# A nanobody against Peptidase M50B-like

A loop tyrosine, distant in sequence from the rest of the site, sits beside a mostly helical surface of the Peptidase M50B-like protein from Pseudonocardiaceae. That surface is the target for a nanobody (VHH). All structures and binding outcomes here are computed predictions, and none comes from an experiment.

Target sequence, possibly one domain of the protein: MATDPEIAFNRLITAHHEAGHAIAHLVAGGRVQSVKIISTYHGVMTPREHEPAPDNVLGWLVMILAGHEAAARYVAKNGYGLGTARRLTRDGAASDLAGFRRFARGTGISEAHARREAARLVSRHWGRVHRAALRLDKAGRLSGSQL

Starting nanobody: QVQLVESGGGLVQAGGSLRLSCAVSGRTSDIGLVGWFRQAPGKEREFVAGINWINGYTYVADSAKGRFTISRDNAKNSVYLQMDSLKPEDTALYYCAALLSLNIEYLTRASGKLYWGQGTQVTVSS

Computed backbone of the complex, before any changes:
Amino acid sequence: MATDPEIAFNRLITAHHEAGHAIAHLVAGGRVQSVKIISTYHGVMTPREHEPAPDNVLGWLVMILAGHEAAARYVAKNGYGLGTARRLTRDGAASDLAGFRRFARGTGISEAHARREAARLVSRHWGRVHRAALRLDKAGRLSGSQL
Amino acid sequence: QVQLVESGGGLVQAGGSLRLSCAVSGRTSDIGLVGWFRQAPGKEREFVAGINWINGYTYVADSAKGRFTISRDNAKNSVYLQMDSLKPEDTALYYCAALLSLNIEYLTRASGKLYWGQGTQVTVSS
Repeated sequence: MATDPEIAFNRLITAHHEAGHAIAHLVAGGRVQSVKIISTYHGVMTPREHEPAPDNVLGWLVMILAGHEAAARYVAKNGYGLGTARRLTRDGAASDLAGFRRFARGTGISEAHARREAARLVSRHWGRVHRAALRLDKAGRLSGSQL
Repeated sequence: QVQLVESGGGLVQAGGSLRLSCAVSGRTSDIGLVGWFRQAPGKEREFVAGINWINGYTYVADSAKGRFTISRDNAKNSVYLQMDSLKPEDTALYYCAALLSLNIEYLTRASGKLYWGQGTQVTVSS
């Protein structure tokens, strides 16, 4: 049975969001337990770590923002300007932004700085993010070794 | 910041057709989805059909599948609802709305940041 194209498009947005978290976390030296699509608009990347390493808080903050940046980049590759793509995918990143604010408190690291770094990381690793997202879309769930 | 104006409603006999238009103006570059809704007297407003503003993908409610088609004309910043095989049960005030998100669940629930038109009346006689 063919999936509705708009639903399929949004599932891929969710898949790229979670793949962005996962790849950014791996690049920062972290470990990924799993990444899952729960529903069309809801996914979860579960790191094995529960908090940032004391000497790499920036990497953790970048990982938090990389989900939205990957989603936005995917949308931008589908006929949108990047600014518009970021705005249109903001709803899916609300909990990430709340998490960013909690972990950034007291660090001196601004959202703008971390977002620039997340965008750069996602761009540099796009092939890996995109392939992970496609695998995630097909499988529904990946372990860290499958990324 | 987005304005929508519906037109094309009217009186039609059962089995007939109507084409509704939704002219969209303002900050149209921020629109993710556009949808058609309807509200019959004494009933809740319900989702009819939606379209992605940029890529043109559509999503049609079960009650309208096979009879209604949503489309867009990018040059005219307009969205259309072609309604065929109309039934008296389709009698309602029809609204278009623009959503500043790509989440179709927000559209179908009429939630999130939405801009609404004024509505156009469709009356289907027996």

Numbering runs sequentially along each chain and follows no antibody scheme. Initially, the binder's CDR1 loop meets target R87, its CDR2 lies against target D4, P5, E6 and Y80, and its CDR3 reaches target E6, N10, Y41, V75, L88 and D91. Each trial alters the current lead, the best design so far, and is compared with it.

## The CDR3 and CDR2 contacts

Trial 1. What does L102E in the binder's CDR3 do?

Prediction: It is expected to hurt greatly. The leucine rests against target V75 and L88, and its backbone hydrogen-bonds to target N10. The glutamate variant cannot be placed reliably, so its contacts are unknown. Burying a charge among nonpolar side chains is probably too costly.

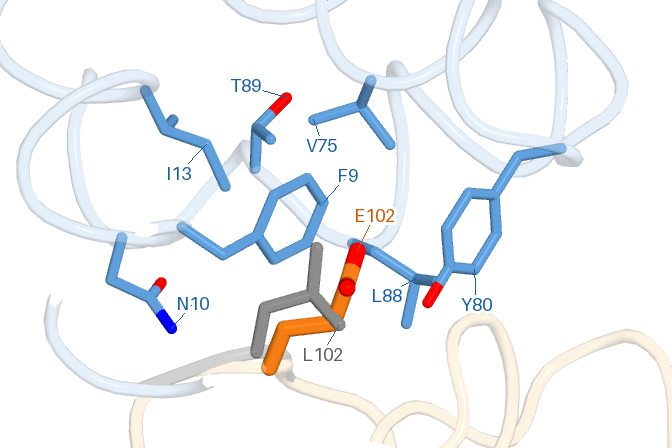
Binder swap L102E, overlaid on the starting pose, with the old side chain gray, the new one orange, and target residues including F9, V75 and L88 blue. Only one of the repeated predictions is pictured each time, with dashes for its possible hydrogen bonds; a bond that most other predictions lack is treated as absent in the text.

Trial 2. How does the binder fare with both N52R in CDR2 and Y106L in CDR3?

Prediction: Predicted binding is improved, and both swaps enter the current lead. Binder N52 hydrogen-bonds to target E6 and Y80, whereas the longer, positive arginine forms a salt bridge with E6 and lies against target F9. Binder position 106 touches target D91 as either tyrosine or leucine. The charge pair is a plausible source of the gain, but neither swap is tested alone.

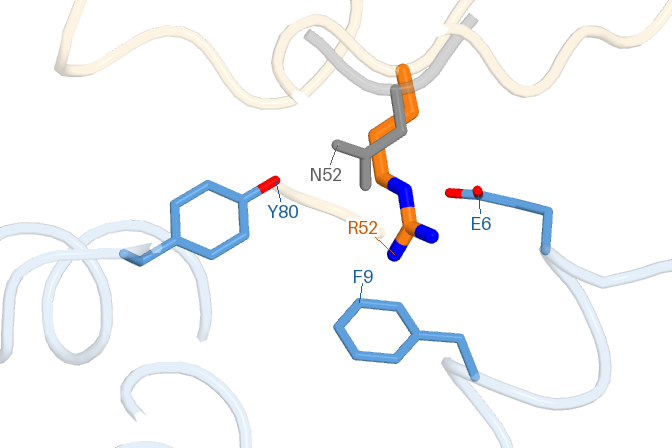
Binder swap N52R with target E6, F9 and Y80.

## The CDR1 edge

Trial 3. What follows from S29T in the binder's CDR1?

Prediction: Predicted binding is essentially unchanged, and the current lead keeps serine. The serine only grazes target T84, while the threonine variant makes a backbone hydrogen bond with it. Such a bond may bring little if it merely replaces one to water.

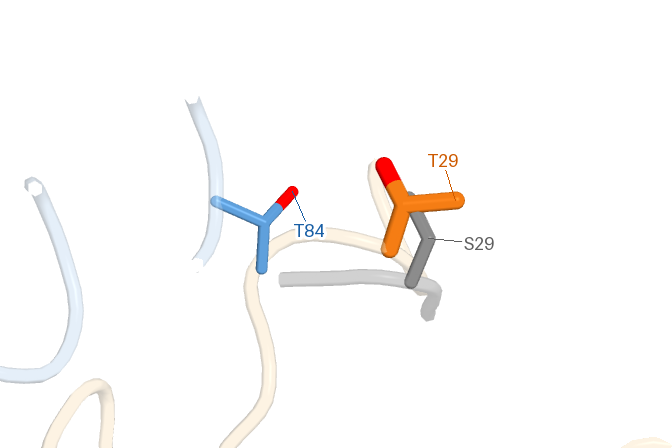
Binder swap S29T beside target T84.

Trial 4. What about I31K, further along the same binder loop?

Prediction: This swap is expected to hurt. Isoleucine brushes target L88, and lysine makes similarly faint contact with target Y80 and L88. These contacts do not explain the loss, though an unpaired charge may be unwelcome near that largely nonpolar surface.

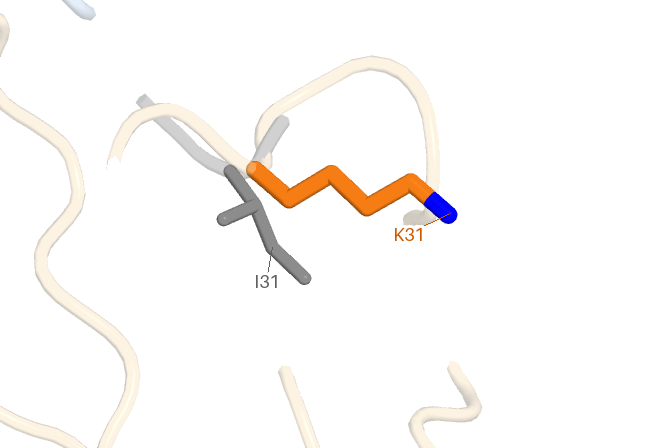
Binder swap I31K, with no target residue near enough to draw.

## Around target Y41, E6 and L88

Trial 5. How does N103I in the binder's CDR3 compare with the current lead?

Prediction: Predicted binding is sharply reduced. Both asparagine and isoleucine lie against target Y41, so that contact leaves the result unexplained. Isoleucine branches near the backbone and lacks a polar amide, and either difference might disturb the loop's fit.

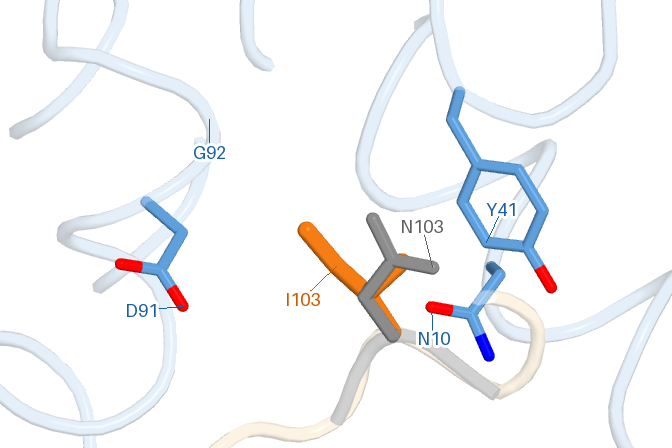
Binder swap N103I among target N10, Y41, D91 and G92.

Trial 6. What happens with R52H in the binder's CDR2?

Prediction: Predicted binding is reduced. Histidine still touches target E6 and F9 but lacks arginine's salt bridge to E6. Nearby, binder Y57 gains contact with F9, and binder I54 leaves target G79. Being shorter and usually neutral, histidine is probably a poorer partner for the glutamate.

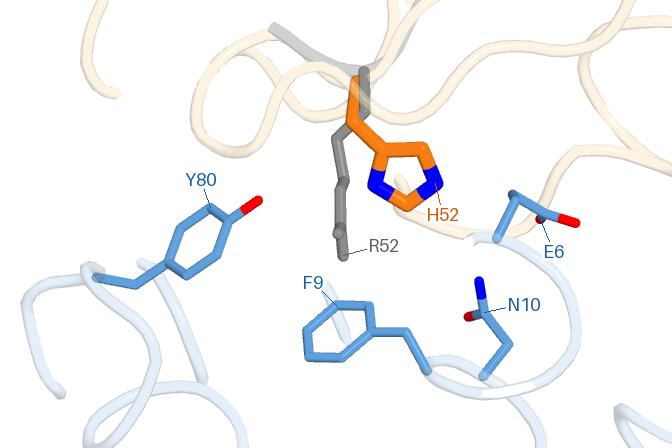
Binder swap R52H with target E6, F9, N10 and Y80.

Trial 7. What is the effect of an aromatic ring in the binder's CDR3, through L102Y?

Prediction: The ring is expected to hurt severely. Leucine nestles against target V75 and L88, while the tyrosine variant has no dependable modelled placement. Together with the glutamate result, this suggests a space suited to a nonpolar side chain of moderate size.

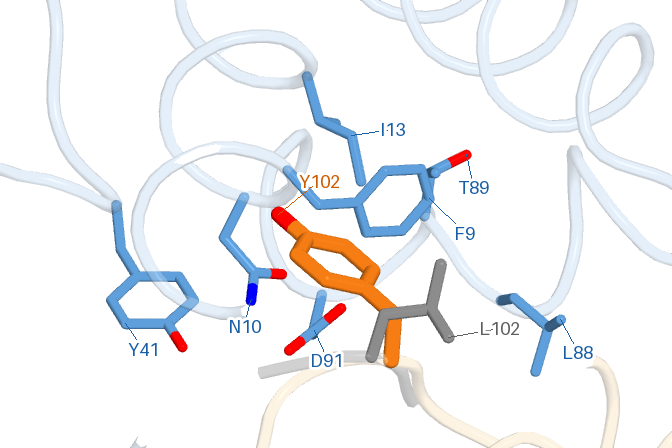
Binder swap L102Y among target residues including F9, I13, Y41 and L88.

## Beside target D91

Trial 8. How does tyrosine fare one binder position earlier, as S101Y?

Prediction: Here predicted binding is reduced. The serine in CDR3 hydrogen-bonds to target D91. Tyrosine gives up that bond and leans on target L88 and D91. The added packing apparently cannot replace a hydroxyl placed right at the carboxylate.

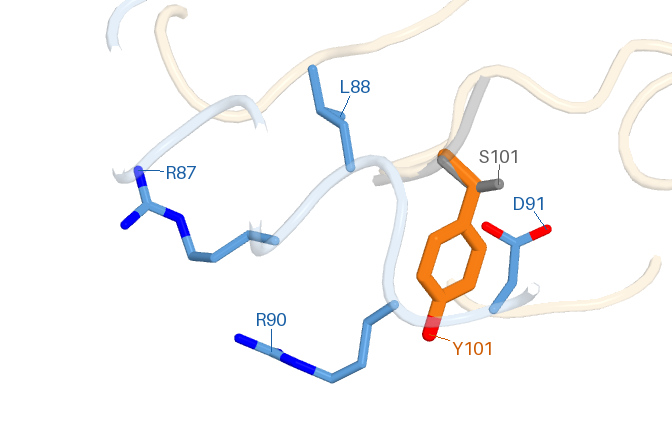
Binder swap S101Y with target R87, L88, R90 and D91.

Trial 9. What if the binder carries S101F?

Prediction: Phenylalanine is expected to hurt greatly. It presses against target D91 without serine's hydrogen bond, probably screening the charge from water while offering it no partner. The contacts do not establish why it fares worse than tyrosine.

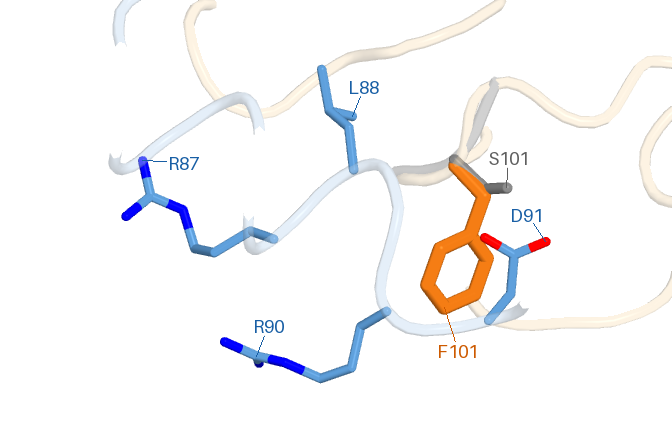
Binder swap S101F near target R87, L88, R90 and D91.

Trial 10. And what does the binder swap S101V do?

Prediction: Predicted binding is much reduced. Valine touches target L88 and D91, and serine's hydrogen bond disappears. Other changes look favorable: binder Y59 meets target D4, binder N103 hydrogen-bonds to D91, binder I104 meets target E6, and binder R27 no longer sits near the like-charged target R87. That these do not compensate suggests the serine matters, and that ring bulk is not the only problem at this position.

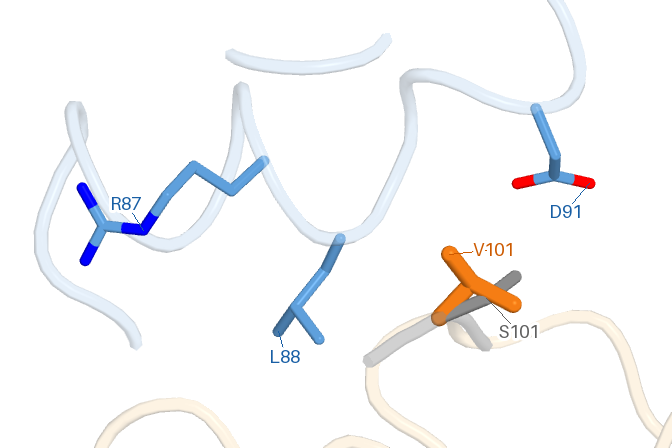
Binder swap S101V with target R87, L88 and D91.

## The CDR2 and CDR1 flanks

Trial 11. What comes of T58N in the binder's CDR2?

Prediction: The swap is expected to help, and it joins N52R and Y106L in the current lead. Neither threonine nor asparagine makes lasting contact with the target, though binder I104 gains packing against target E6. An indirect effect on loop shape is possible, but the contacts give no firm explanation.

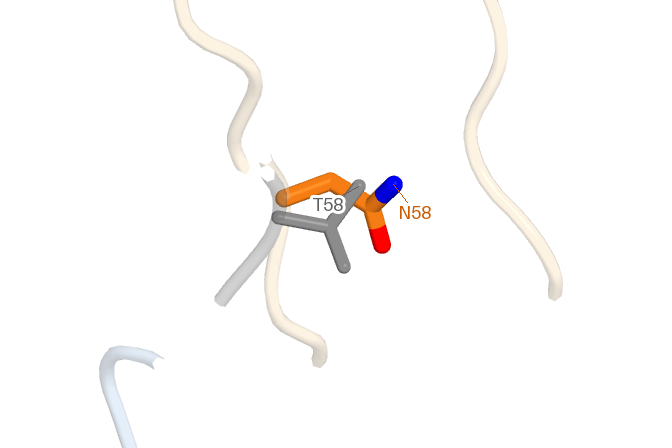
Binder swap T58N, with no target residue within drawing range.

Trial 12. How do D30S and I31R together in the binder's CDR1 turn out?

Prediction: With this pair, predicted binding is greatly reduced. Binder D30 has a salt bridge to target R87, whereas serine only skims target T84, R87 and L88. At binder position 31, a faint touch on L88 becomes faint contact with target Y80 and L88. Elsewhere, binder Y57 gains a hydrogen bond to target D4, and binder L102 reaches target F9. Losing the salt bridge is a likely cost, but I31K suggests the new positive charge could also contribute, and the effects cannot be separated.

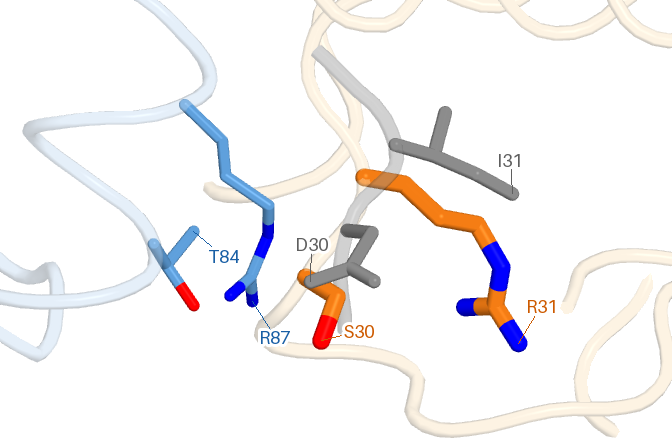
Binder swaps D30S and I31R with target T84 and R87.

## The acidic residues of the site

Trial 13. What does an amide side chain do in the binder's CDR3, as S101N?

Prediction: It is expected to hurt badly. Asparagine hydrogen-bonds to target D91, as serine does, but binder L106 loses its contact with D91. A hydrogen bond alone therefore seems insufficient, and serine's small size may be what lets the neighboring residues settle.

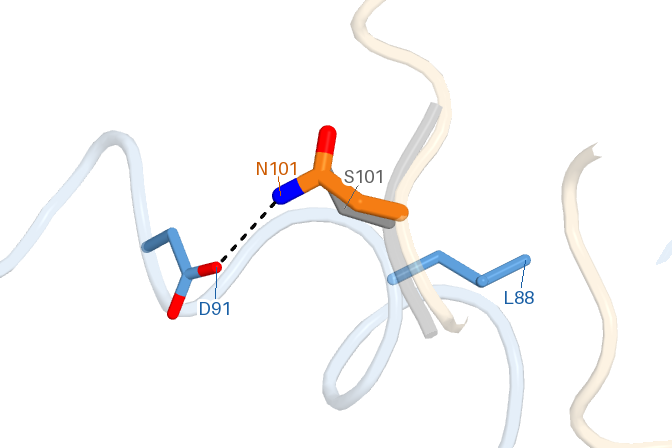
Binder swap S101N beside target L88 and D91.

Trial 14. What results when the binder combines Y59H in CDR2 with S101D in CDR3?

Prediction: Predicted binding is strongly reduced. Binder Y59 has no persistent target contact in the current lead, while histidine hydrogen-bonds to target D4 and touches target E6. Aspartate replaces serine's bond to target D91 with a negative charge close to that carboxylate. Binder L106 also loses D91, although binder L102 gains target F9 and binder N103 hydrogen-bonds to target Y41. Charge repulsion is the likeliest cause, but the effect of Y59H alone remains unknown.

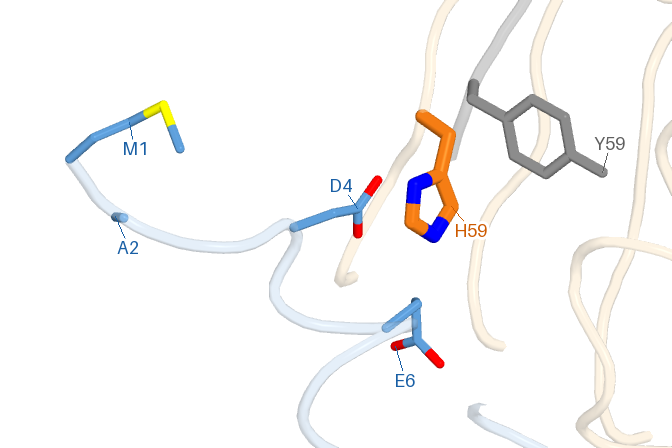
Binder swap Y59H with target M1, A2, D4 and E6.

Trial 15. How does the binder respond to R52G in CDR2?

Prediction: Glycine is expected to hurt greatly. Arginine's salt bridge to target E6 and its packing with target F9 give way to a glancing touch on E6. Binder Y57 picks up F9, while binder I104 loses its backbone hydrogen bond to target Y41. Histidine keeps the packing and costs less, which suggests that both charge and side-chain contact count here.

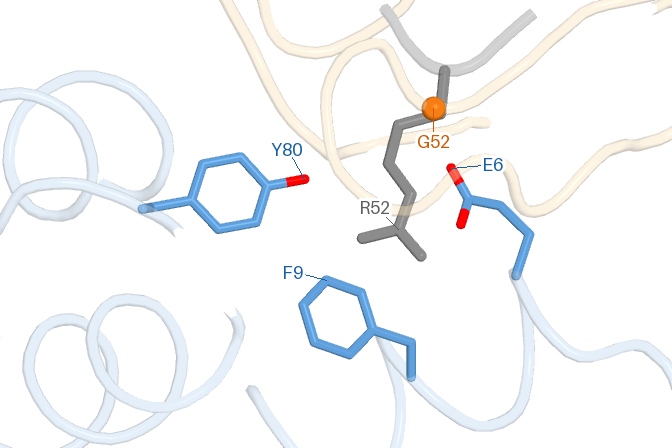
Binder swap R52G with target E6, F9 and Y80.

Trial 16. What does exchanging isomers in the binder's CDR3, through I104L, do?

Prediction: Predicted binding is improved, and this variant becomes the current lead. Isoleucine touches target E6 and has a backbone hydrogen bond to target Y41. Leucine lies against both and makes its backbone bond with target N10 instead. Binder Y59 gains target D4 and I7, and binder L102 gains target F9. Binder Y57 leaves target P5, and binder R52 loses its packing with E6 but keeps the salt bridge. Moving the branch point away from the backbone may let the loops seat better.

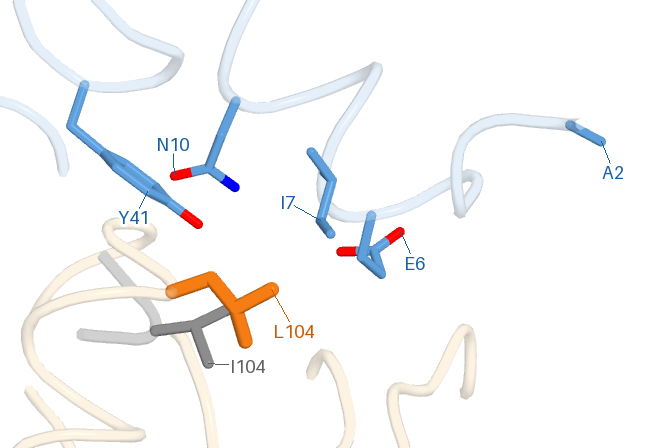
Binder swap I104L among target A2, E6, I7, N10 and Y41.

## The whole interface

The best design overall carries N52R, T58N, I104L and Y106L. Its predicted binding is greatly improved over the start, and its interface is modelled with confidence.

Final nanobody: QVQLVESGGGLVQAGGSLRLSCAVSGRTSDIGLVGWFRQAPGKEREFVAGIRWINGYNYVADSAKGRFTISRDNAKNSVYLQMDSLKPEDTALYYCAALLSLNLELLTRASGKLYWGQGTQVTVSS

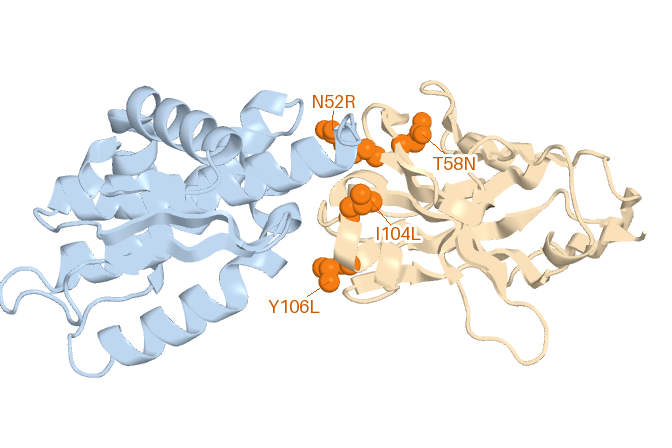
The final complex, with the target pale blue, the binder pale orange, and side chains that differ from the start as orange spheres.

## What this target wants from a binder

The predictions favor a nonpolar anchor flanked by well-matched polar groups. Binder L102 is that anchor, sitting among target F9, I13, V75, Y80 and L88, with backbone hydrogen bonds to target N10 and L88. Beside it, the small hydroxyl side chain of binder S101 and the polar N103 both hydrogen-bond to target D91. Opposite charges pair on the flanks, binder R52 with target E6 and binder D30 with target R87.

Leucine is favored over isoleucine at binder position 104, against target E6 and Y41, and asparagine over threonine at 58, apparently indirectly. Binder I54, Y57, Y59, E105 and L106 supply further packing, though their individual worth is untested.

The predictions disfavor a negative charge or a large ring at binder position 102, every tested replacement for serine at 101, isoleucine at 103, a positive charge at 31, and shorter, neutral side chains at 52. They favor keeping the anchor and its polar neighbors intact over gaining extra contacts at their expense.